A lone histidine sits on a loop of this binding site on the urease accessory protein UreE, in a surface that mixes prolines and methionines with acidic side chains. The design set against it is a helical minibinder of 71 residues. Every structure and outcome here is computed, so better and worse reflect predictions and no measured affinity.

Target sequence: MLRAFAVLKGKGASNDSVTLTYEDRFKRRVVLHTDLGIEFLLDLPTVTDLQHGDLLKLENGALVEVIAAPEDLLEIRGADTRSLVRLTWHIGNRHLACMIEDDRLLVRPDHVIQHMIEHLGGRTSLVQEPFMPEGGAYGRGRTHSHDH

Starting binder: SLDEYKKYLSKEKDPDRLAKLVFNLTARVLYLEKSMVLSPNASPEIRKEGEEEKKEAMALRDEAEAKLAAQ

Co-folded model of the target and the binder:
């Protein structure tokens, strides 16, 4: 079984991909199947938050592109820009992963969060789209949840 | 490149594999749509390349869907 041992940022020639949800992109060591049916072992030095467009370097020199899979997301809209900015602040205050677009926000579905958003005047609906949330202040994405 | 996906599709007959391919191509199309929305001021050349790639992926997805439906 081929092993993917490194993650490359930026452009590279790839002829295959792996399509992964948000949760499945935060891994160190797992067996994956590419979109064209090749089995490989992801085996990274540390748990890594794989981003859409990342290239996994295999032992044979091949590159496999990471594609963010469509998944259930909660779409959030506000009455106006100021309302949306306030909703964004509340989401950030709760340390929730959030994708920010010009006229909406996307978060992972959660009934408690949905009720909070609606109470604050946000409008919510379910959509099935790729989730590529904002990076952290240092641009590394997810870290382990042991910090309080 | 989508050339390898096209070769795979021409040979694949298993409904489960075809459905997975449709799902994966749908993911690629949706990502391209989000990328163009998130970067509306990208150069005209970058936007044109993205639209062409999206068009190719949509065509291939539609072909896979049609092949799946014919079963």
């Amino acid at each position: 079984m081929l092993r993917a041992f490194a993650v490359l940022k930026g452009k590279g020639a790839s002829n295959d991909s792996v399509t992964l949800t948000y949760e499945d992109r935060f891994k160190r060591r797992v067996v994956l199947h590419t979109d064209l049916g090749i089995e490989f072992l992801l085996d990274l030095p540390t748990v890594t938050d794989l981003q859409h467009g990342d290239l996994l370097k295999l032992e044979n020199g091949a590159l496999v592109e990471v594609i963010a899979a469509p998944e259930d997301l909660l779409e959030i809209r506000g009455a106006d820009t100021r309302s949306l900015v306030r909703l964004t602040w509340h989401i950030g205050n709760r340390h929730l992963a959030c994708m920010i677009e010009d006229d909406r926000l996307l978060v992972r579905p959660d009934h408690v969060i949905q009720h909070m958003i609606e109470h604050l005047g946000g409008r919510t609906s379910l959509v099935q789209e790729p989730f590529m949330p904002e990076g952290g202040a240092y641009g590394r994405g997810r870290t382990h949840s042991h910090d309080h | 490149s989508l050339d390898e996906y096209k070769k795979y599709l021409s040979k694949e007959k298993d409904p489960d594999r075809l459905a997975k391919l449709v799902f994966n191509l749908t993911a690629r199309v949706l990502y391209l749509e989000k990328s163009m929305v998130l970067s509306p001021n990208a150069s005209p050349e970058i936007r044109k390349e993205g639209e062409e790639e999206k068009k190719e992926a949509m065509a291939l997805r539609d072909e896979a869907e049609a092949k799946l439906a014919a079963q």

In the starting model, the binder's first helix rests E4 on target N15 and both Y5 and Y8 on target L36. Its second helix lays F23, A27 and L30 against target P70, brings Y31 to the histidine, target H52, and pairs R28 and K34 with target glutamates. Every edit below is to the binder, and each variant is built on the running best.

The first variant combines R17→L with K34→M and underperforms the start in silico. Binder R17 only grazes target L36 and G37, whereas binder K34 forms salt bridges with target E101 and E129 and lies against M99, P130 and M132. The variant cannot be placed reliably. Methionine keeps a long chain but drops the charge, so the missing salt bridges are a plausible cause, though the two edits are not separated.

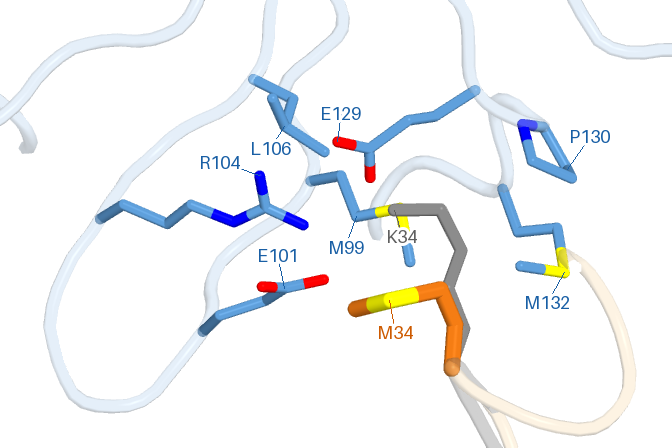
K34→M laid onto the earlier pose near target M99, E101 and E129, with the old side chain gray, the new one orange and target residues blue. Throughout, dashed lines are the polar contacts of just the one model drawn; the description keeps to bonds found in a majority of the models.

With F23→M and Y31→W, the design is expected to be a stronger binder than the start. Binder M23 keeps the contact with target P70 and trades target A69 for T19. Binder W31 still touches target H52 and M132, but also reaches A68 and P130 and hydrogen bonds to the histidine. The broader ring may cover this patch better, although either edit could be responsible. Binder Y5 also picks up target D16, and both edits carry forward.

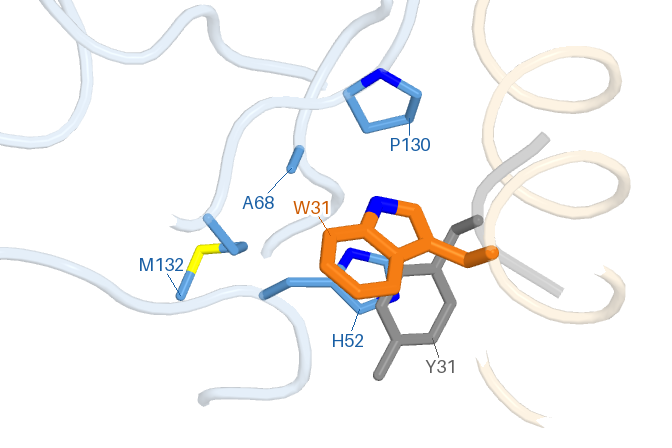
Y31→W among target H52, A68, P130 and M132.

Next come E4→R and Y8→W, which together underperform the new running best by a wide margin in silico. Binder E4 lies against target N15 and binder Y8 against target L36, and no dependable pose shows what replaces those contacts. A reversed charge or a bulkier ring could unsettle the first helix.

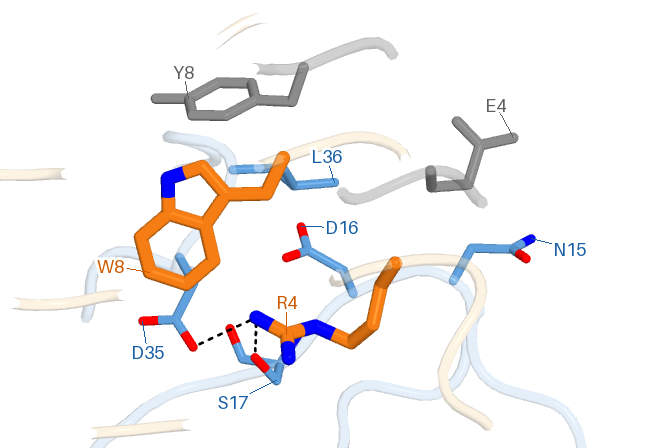
E4→R and Y8→W beside target N15, D16 and L36.

Pairing Y5→F with A27→S gives what is expected to be a much weaker binder. Binder Y5 hydrogen bonds to both the side chain and backbone of target S17, which phenylalanine cannot do without a hydroxyl. Serine, meanwhile, puts a polar group where binder A27 meets the nonpolar ring of target P70. Either could hurt, and the variant's position on the target is uncertain.

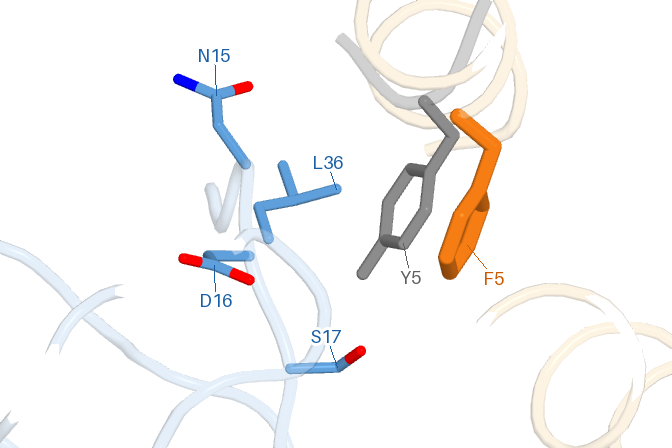
Y5→F superimposed on the earlier pose, with target D16, S17 and L36.

The variant carrying E4→I and A27→R underperforms badly in silico. It has no trustworthy pose, so the clues are the old contacts of binder E4 with target N15 and binder A27 with target P70. An alanine in direct contact usually means the helix runs close to the surface, and arginine may simply be too long for that gap.

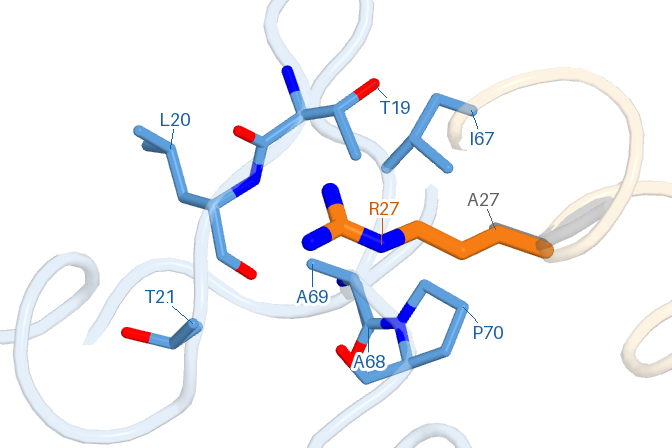
A27→R laid onto the earlier pose near target T19, A69 and P70.

Y5→M together with M23→Y is predicted to make a far weaker binder. Methionine might still cover target L36, but it cannot reproduce the hydrogen bonds from binder Y5 to target S17. At binder position 23, a rigid ring replaces a flexible chain lying on target T19 and P70. The model settles on no clear arrangement, leaving the blame undivided.

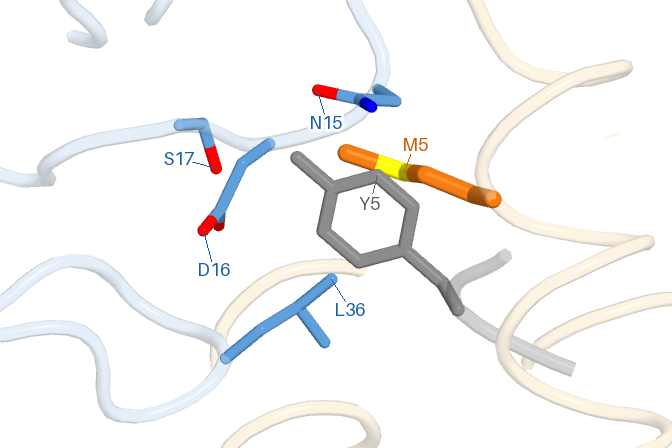
Y5→M next to target N15, D16, S17 and L36.

When L30→H is combined with W31→Q, the design heavily underperforms in silico. Binder L30 touches target P70 and P130, while binder W31 spreads over target H52, A68, P130 and M132. Both replacements are more polar and probably match these largely nonpolar neighbours poorly, though their contacts cannot be assigned.

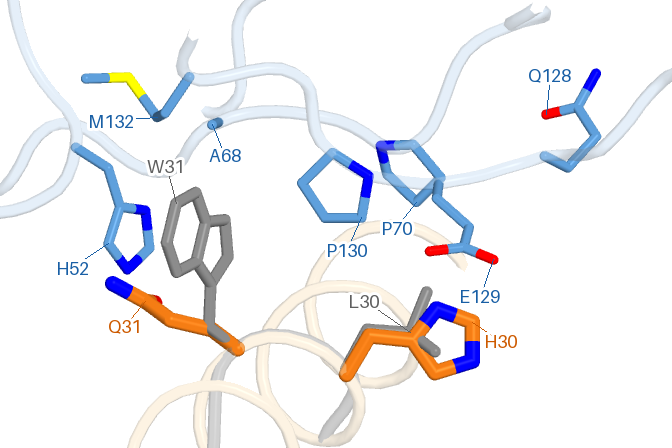
W31→Q and L30→H overlaid on the earlier pose, with target H52, P70, P130 and M132.

For Y8→W with K34→L, the expectation is a much weaker binder. In the running best, binder K34 leans on target M99 and bridges to E101 and E129. Leucine might suit the methionine but offers the glutamates nothing. No reliable pose emerges, and the larger ring at binder position 8, beside target L36, may share the responsibility.

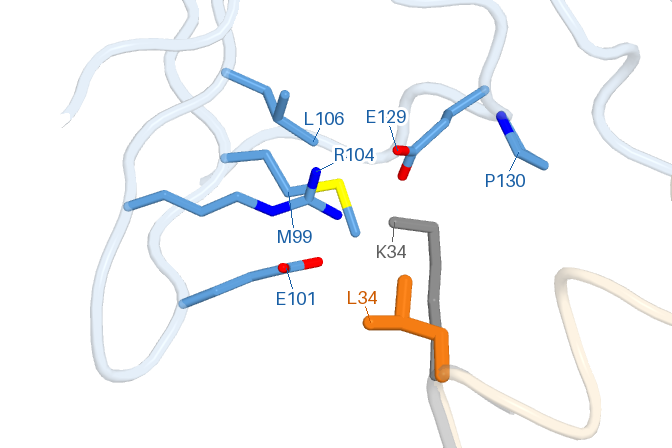
K34→L placed on the earlier pose among target M99, E101, R104 and E129.

E4→S and W31→R jointly underperform in silico, and the drop is large. Serine shortens the side chain that meets target N15, while arginine replaces the ring resting on target H52, A68, P130 and M132. Arginine can donate hydrogen bonds, but burying its charge in that patch is likely to be costly. That remains an inference, as the binding geometry is unresolved.

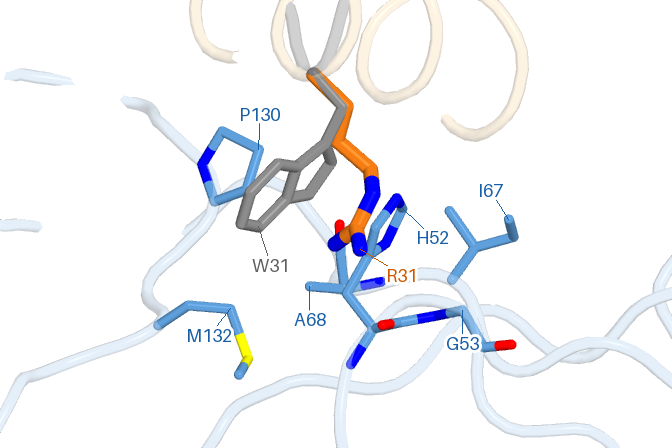
W31→R laid onto the earlier pose beside target H52, A68, P130 and M132.

A design with E4→P and K34→F is expected to bind far more weakly than the running best. Phenylalanine cannot form the salt bridges that binder K34 makes with target E101 and E129. Proline constrains the backbone and could alter the start of the first helix near target N15. With no credible placement, neither effect can be singled out.

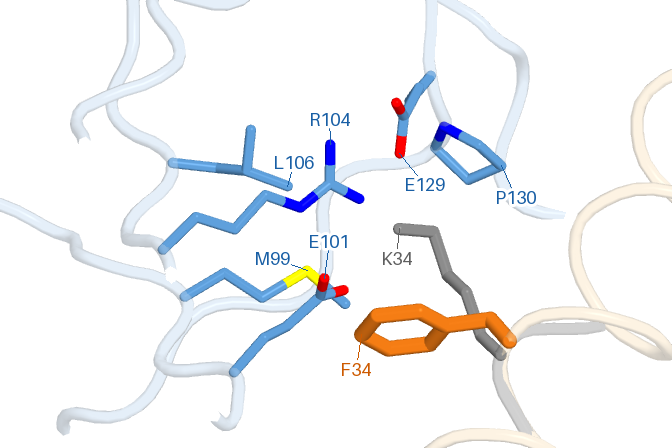
K34→F superimposed on the earlier pose near target M99, E101 and E129.

The neighbouring edits E4→Y and Y5→K underperform severely in silico. Binder Y5 sits on target D16 and L36 while bonding to S17, and lysine has neither its flat ring nor its hydroxyl. A tyrosine one position earlier, where the binder meets target N15, points in another direction from the helix and apparently does not compensate. The variant's own contacts are uncertain.

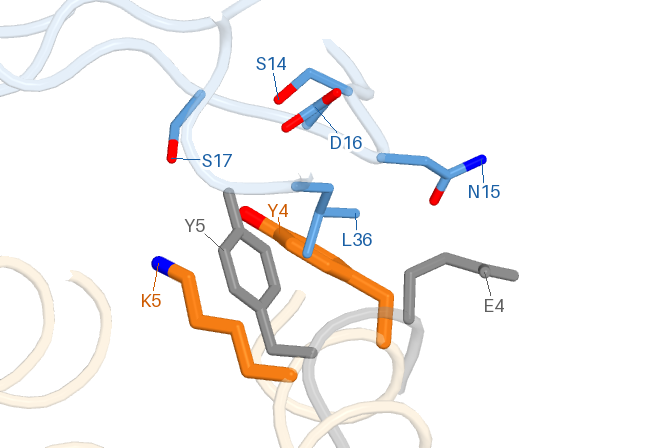
Y5→K and E4→Y with target N15, D16, S17 and L36.

M23→I, accompanied by the reversion W31→Y, yields a predicted weaker binder. Binder I23 only brushes target T19 and P70, where methionine lay against both. Binder Y31 retains target H52 and M132 but gives up A68, P130 and the hydrogen bond to the histidine. Thinner contact at both positions fits the decline.

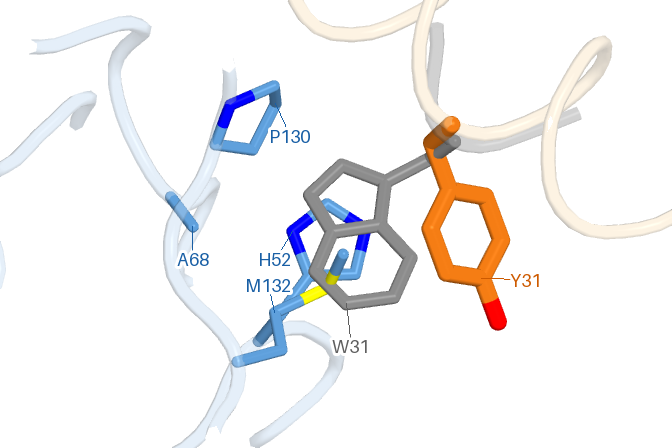
W31→Y against target H52, A68, P130 and M132.

In silico, Y5→V with M23→I underperforms by a long way. Valine is short and cannot hydrogen bond through its side chain to target S17 as binder Y5 does. This variant lacks a convincing pose, but isoleucine made little contact with target T19 and P70 in the previous one, so both helices may lose some grip.

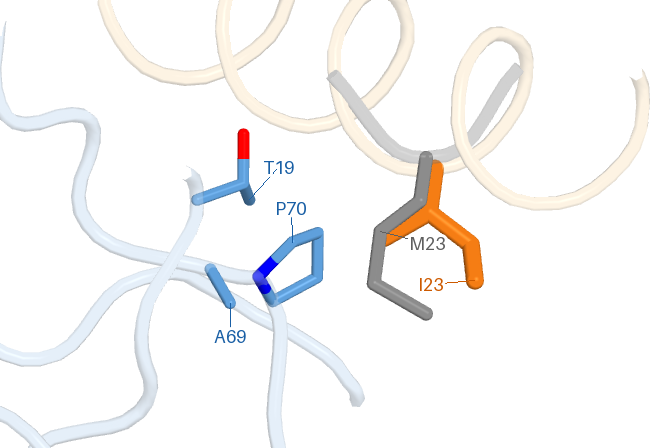
M23→I overlaid on the earlier pose by target T19, A69 and P70.

Combining Y5→V with N24→G is expected to give a weaker binder. Binder N24 hydrogen bonds to target S17, T19 and D35, and glycine has no side chain to do so. Together with the loss of binder Y5, that removes both partners of target S17, and the model finds no firm placement. The contacts do not explain why the drop is milder than in the previous variant.

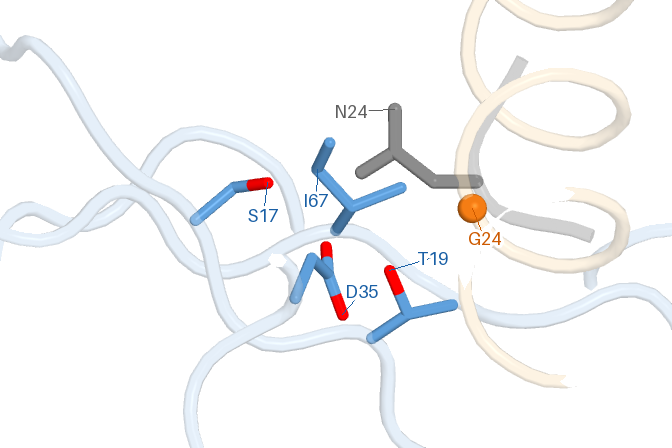
N24→G near target S17, T19, D35 and I67.

The pair A27→L and W31→Y underperforms sharply in silico. Leucine keeps binder position 27 nonpolar but adds bulk against target P70, and tyrosine has already shown a shorter reach than tryptophan around target H52. Earlier designs with binder Y31 could be placed on the target and this one cannot, which suggests crowding by the leucine.

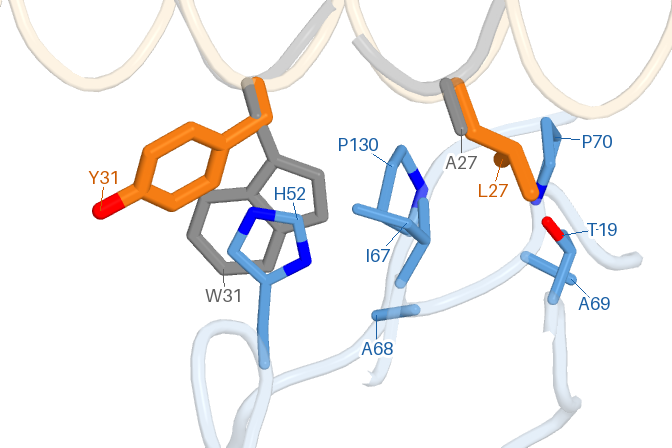
W31→Y and A27→L laid onto the earlier pose, with target H52, A68, P70 and P130.

From Y8→F and K34→R comes a design expected to be a stronger binder. Binder F8 still touches target L36, so that contact needs no hydroxyl. Binder R34 keeps target M99 and the salt bridges to E101 and E129, and adds packing against target P130 and a hydrogen bond to its backbone. Arginine's broad charged tip can serve several acceptors at once, which may explain the gain even with the like charge of target R104 still nearby. Neither edit is tested alone, and both join the running best.

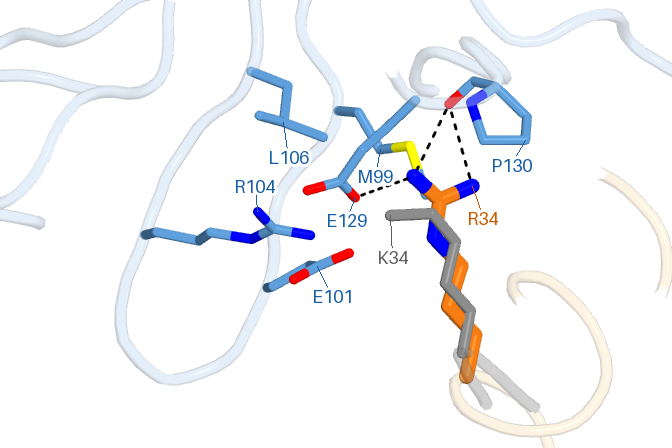
K34→R among target M99, E101, R104, E129 and P130.

On that background, E4→H with R34→A underperforms drastically in silico. Alanine has neither the charge to pair with target E101 and E129 nor the means to bond to the backbone of P130. This fits the earlier results with uncharged residues at binder position 34, but the pose is uncertain and the change beside target N15 may contribute.

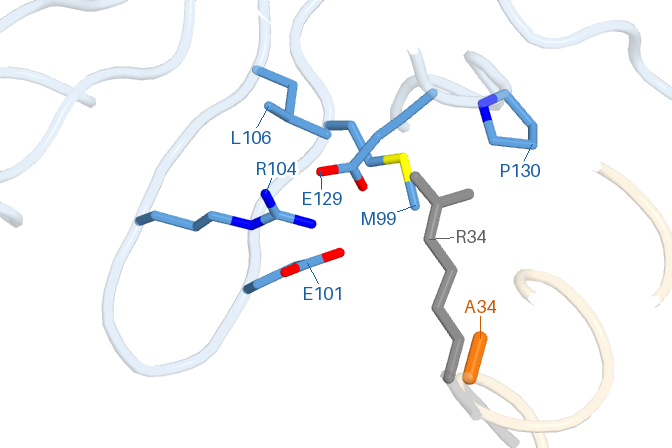
R34→A superimposed on the earlier pose beside target E101, E129 and P130.

N24→Q plus R34→K is expected to produce a much weaker binder. Lysine keeps the charge, though it lacked arginine's backbone bond to target P130 in earlier models. Those designs still had a defined pose, and this one does not. Suspicion therefore also falls on glutamine, whose extra carbon could push the amide out of register with target S17, T19 and D35.

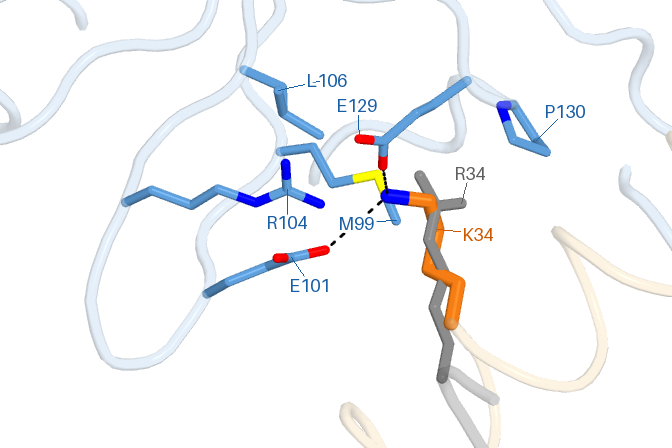
R34→K with target M99, E101, E129 and P130.

With L30→T and W31→V, the variant outperforms the running best in silico. Binder T30 keeps target P130 and lets go of E129. Binder V31 holds target H52, P130 and M132, without the A68 contact or the hydrogen bond. Elsewhere, binder R28 gains target I67, and binder N24 stops packing against target D35 while still hydrogen bonding to it. These contacts do not readily explain the gain, although smaller side chains might let the helix settle more comfortably. Both edits are kept.

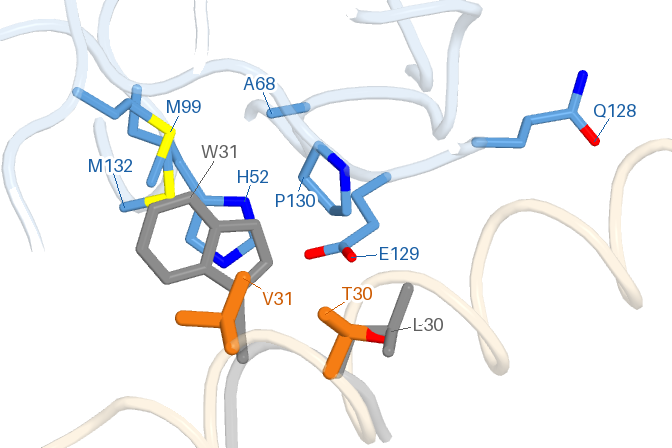
W31→V and L30→T beside target H52, E129, P130 and M132.

That variant is the best overall and is expected to be a far stronger binder than the start, with a confidently modelled interface. Its net edits are Y8→F, F23→M, L30→T, Y31→V and K34→R.

Final binder: SLDEYKKFLSKEKDPDRLAKLVMNLTARVTVLERSMVLSPNASPEIRKEGEEEKKEAMALRDEAEAKLAAQ

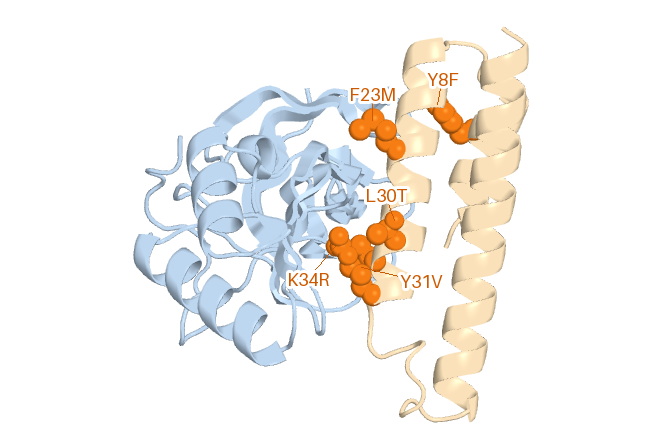
The whole final complex, with the target pale blue, the binder pale orange and side chains that differ from the start as orange spheres.

For this target, the predictions favor polar anchors around closely fitted packing, with the caveat that every edit was tested in a pair. Binder position 34 calls for a positive charge facing target E101 and E129, with arginine in the best designs. Binder Y5 and N24 supply hydrogen bonds around target S17, and every variant replacing either fares worse. Binder R28 pairs with target E65 but is never varied, and keeping binder E4 is prudent, although its replacements always come with another suspect edit.

For packing, the predictions favor phenylalanine or tyrosine at binder position 8 against target L36, and methionine at 23 with a small alanine at 27 against target P70. Binder position 31 suits an uncharged, largely nonpolar side chain on target H52, P130 and M132, and it need not be large, since valine does best when paired with threonine at 30. The changes to avoid in the binder are neutralizing 34, disturbing the hydrogen bonds from 5 and 24, adding bulk at 8 or 27, and putting glutamine or arginine at 31.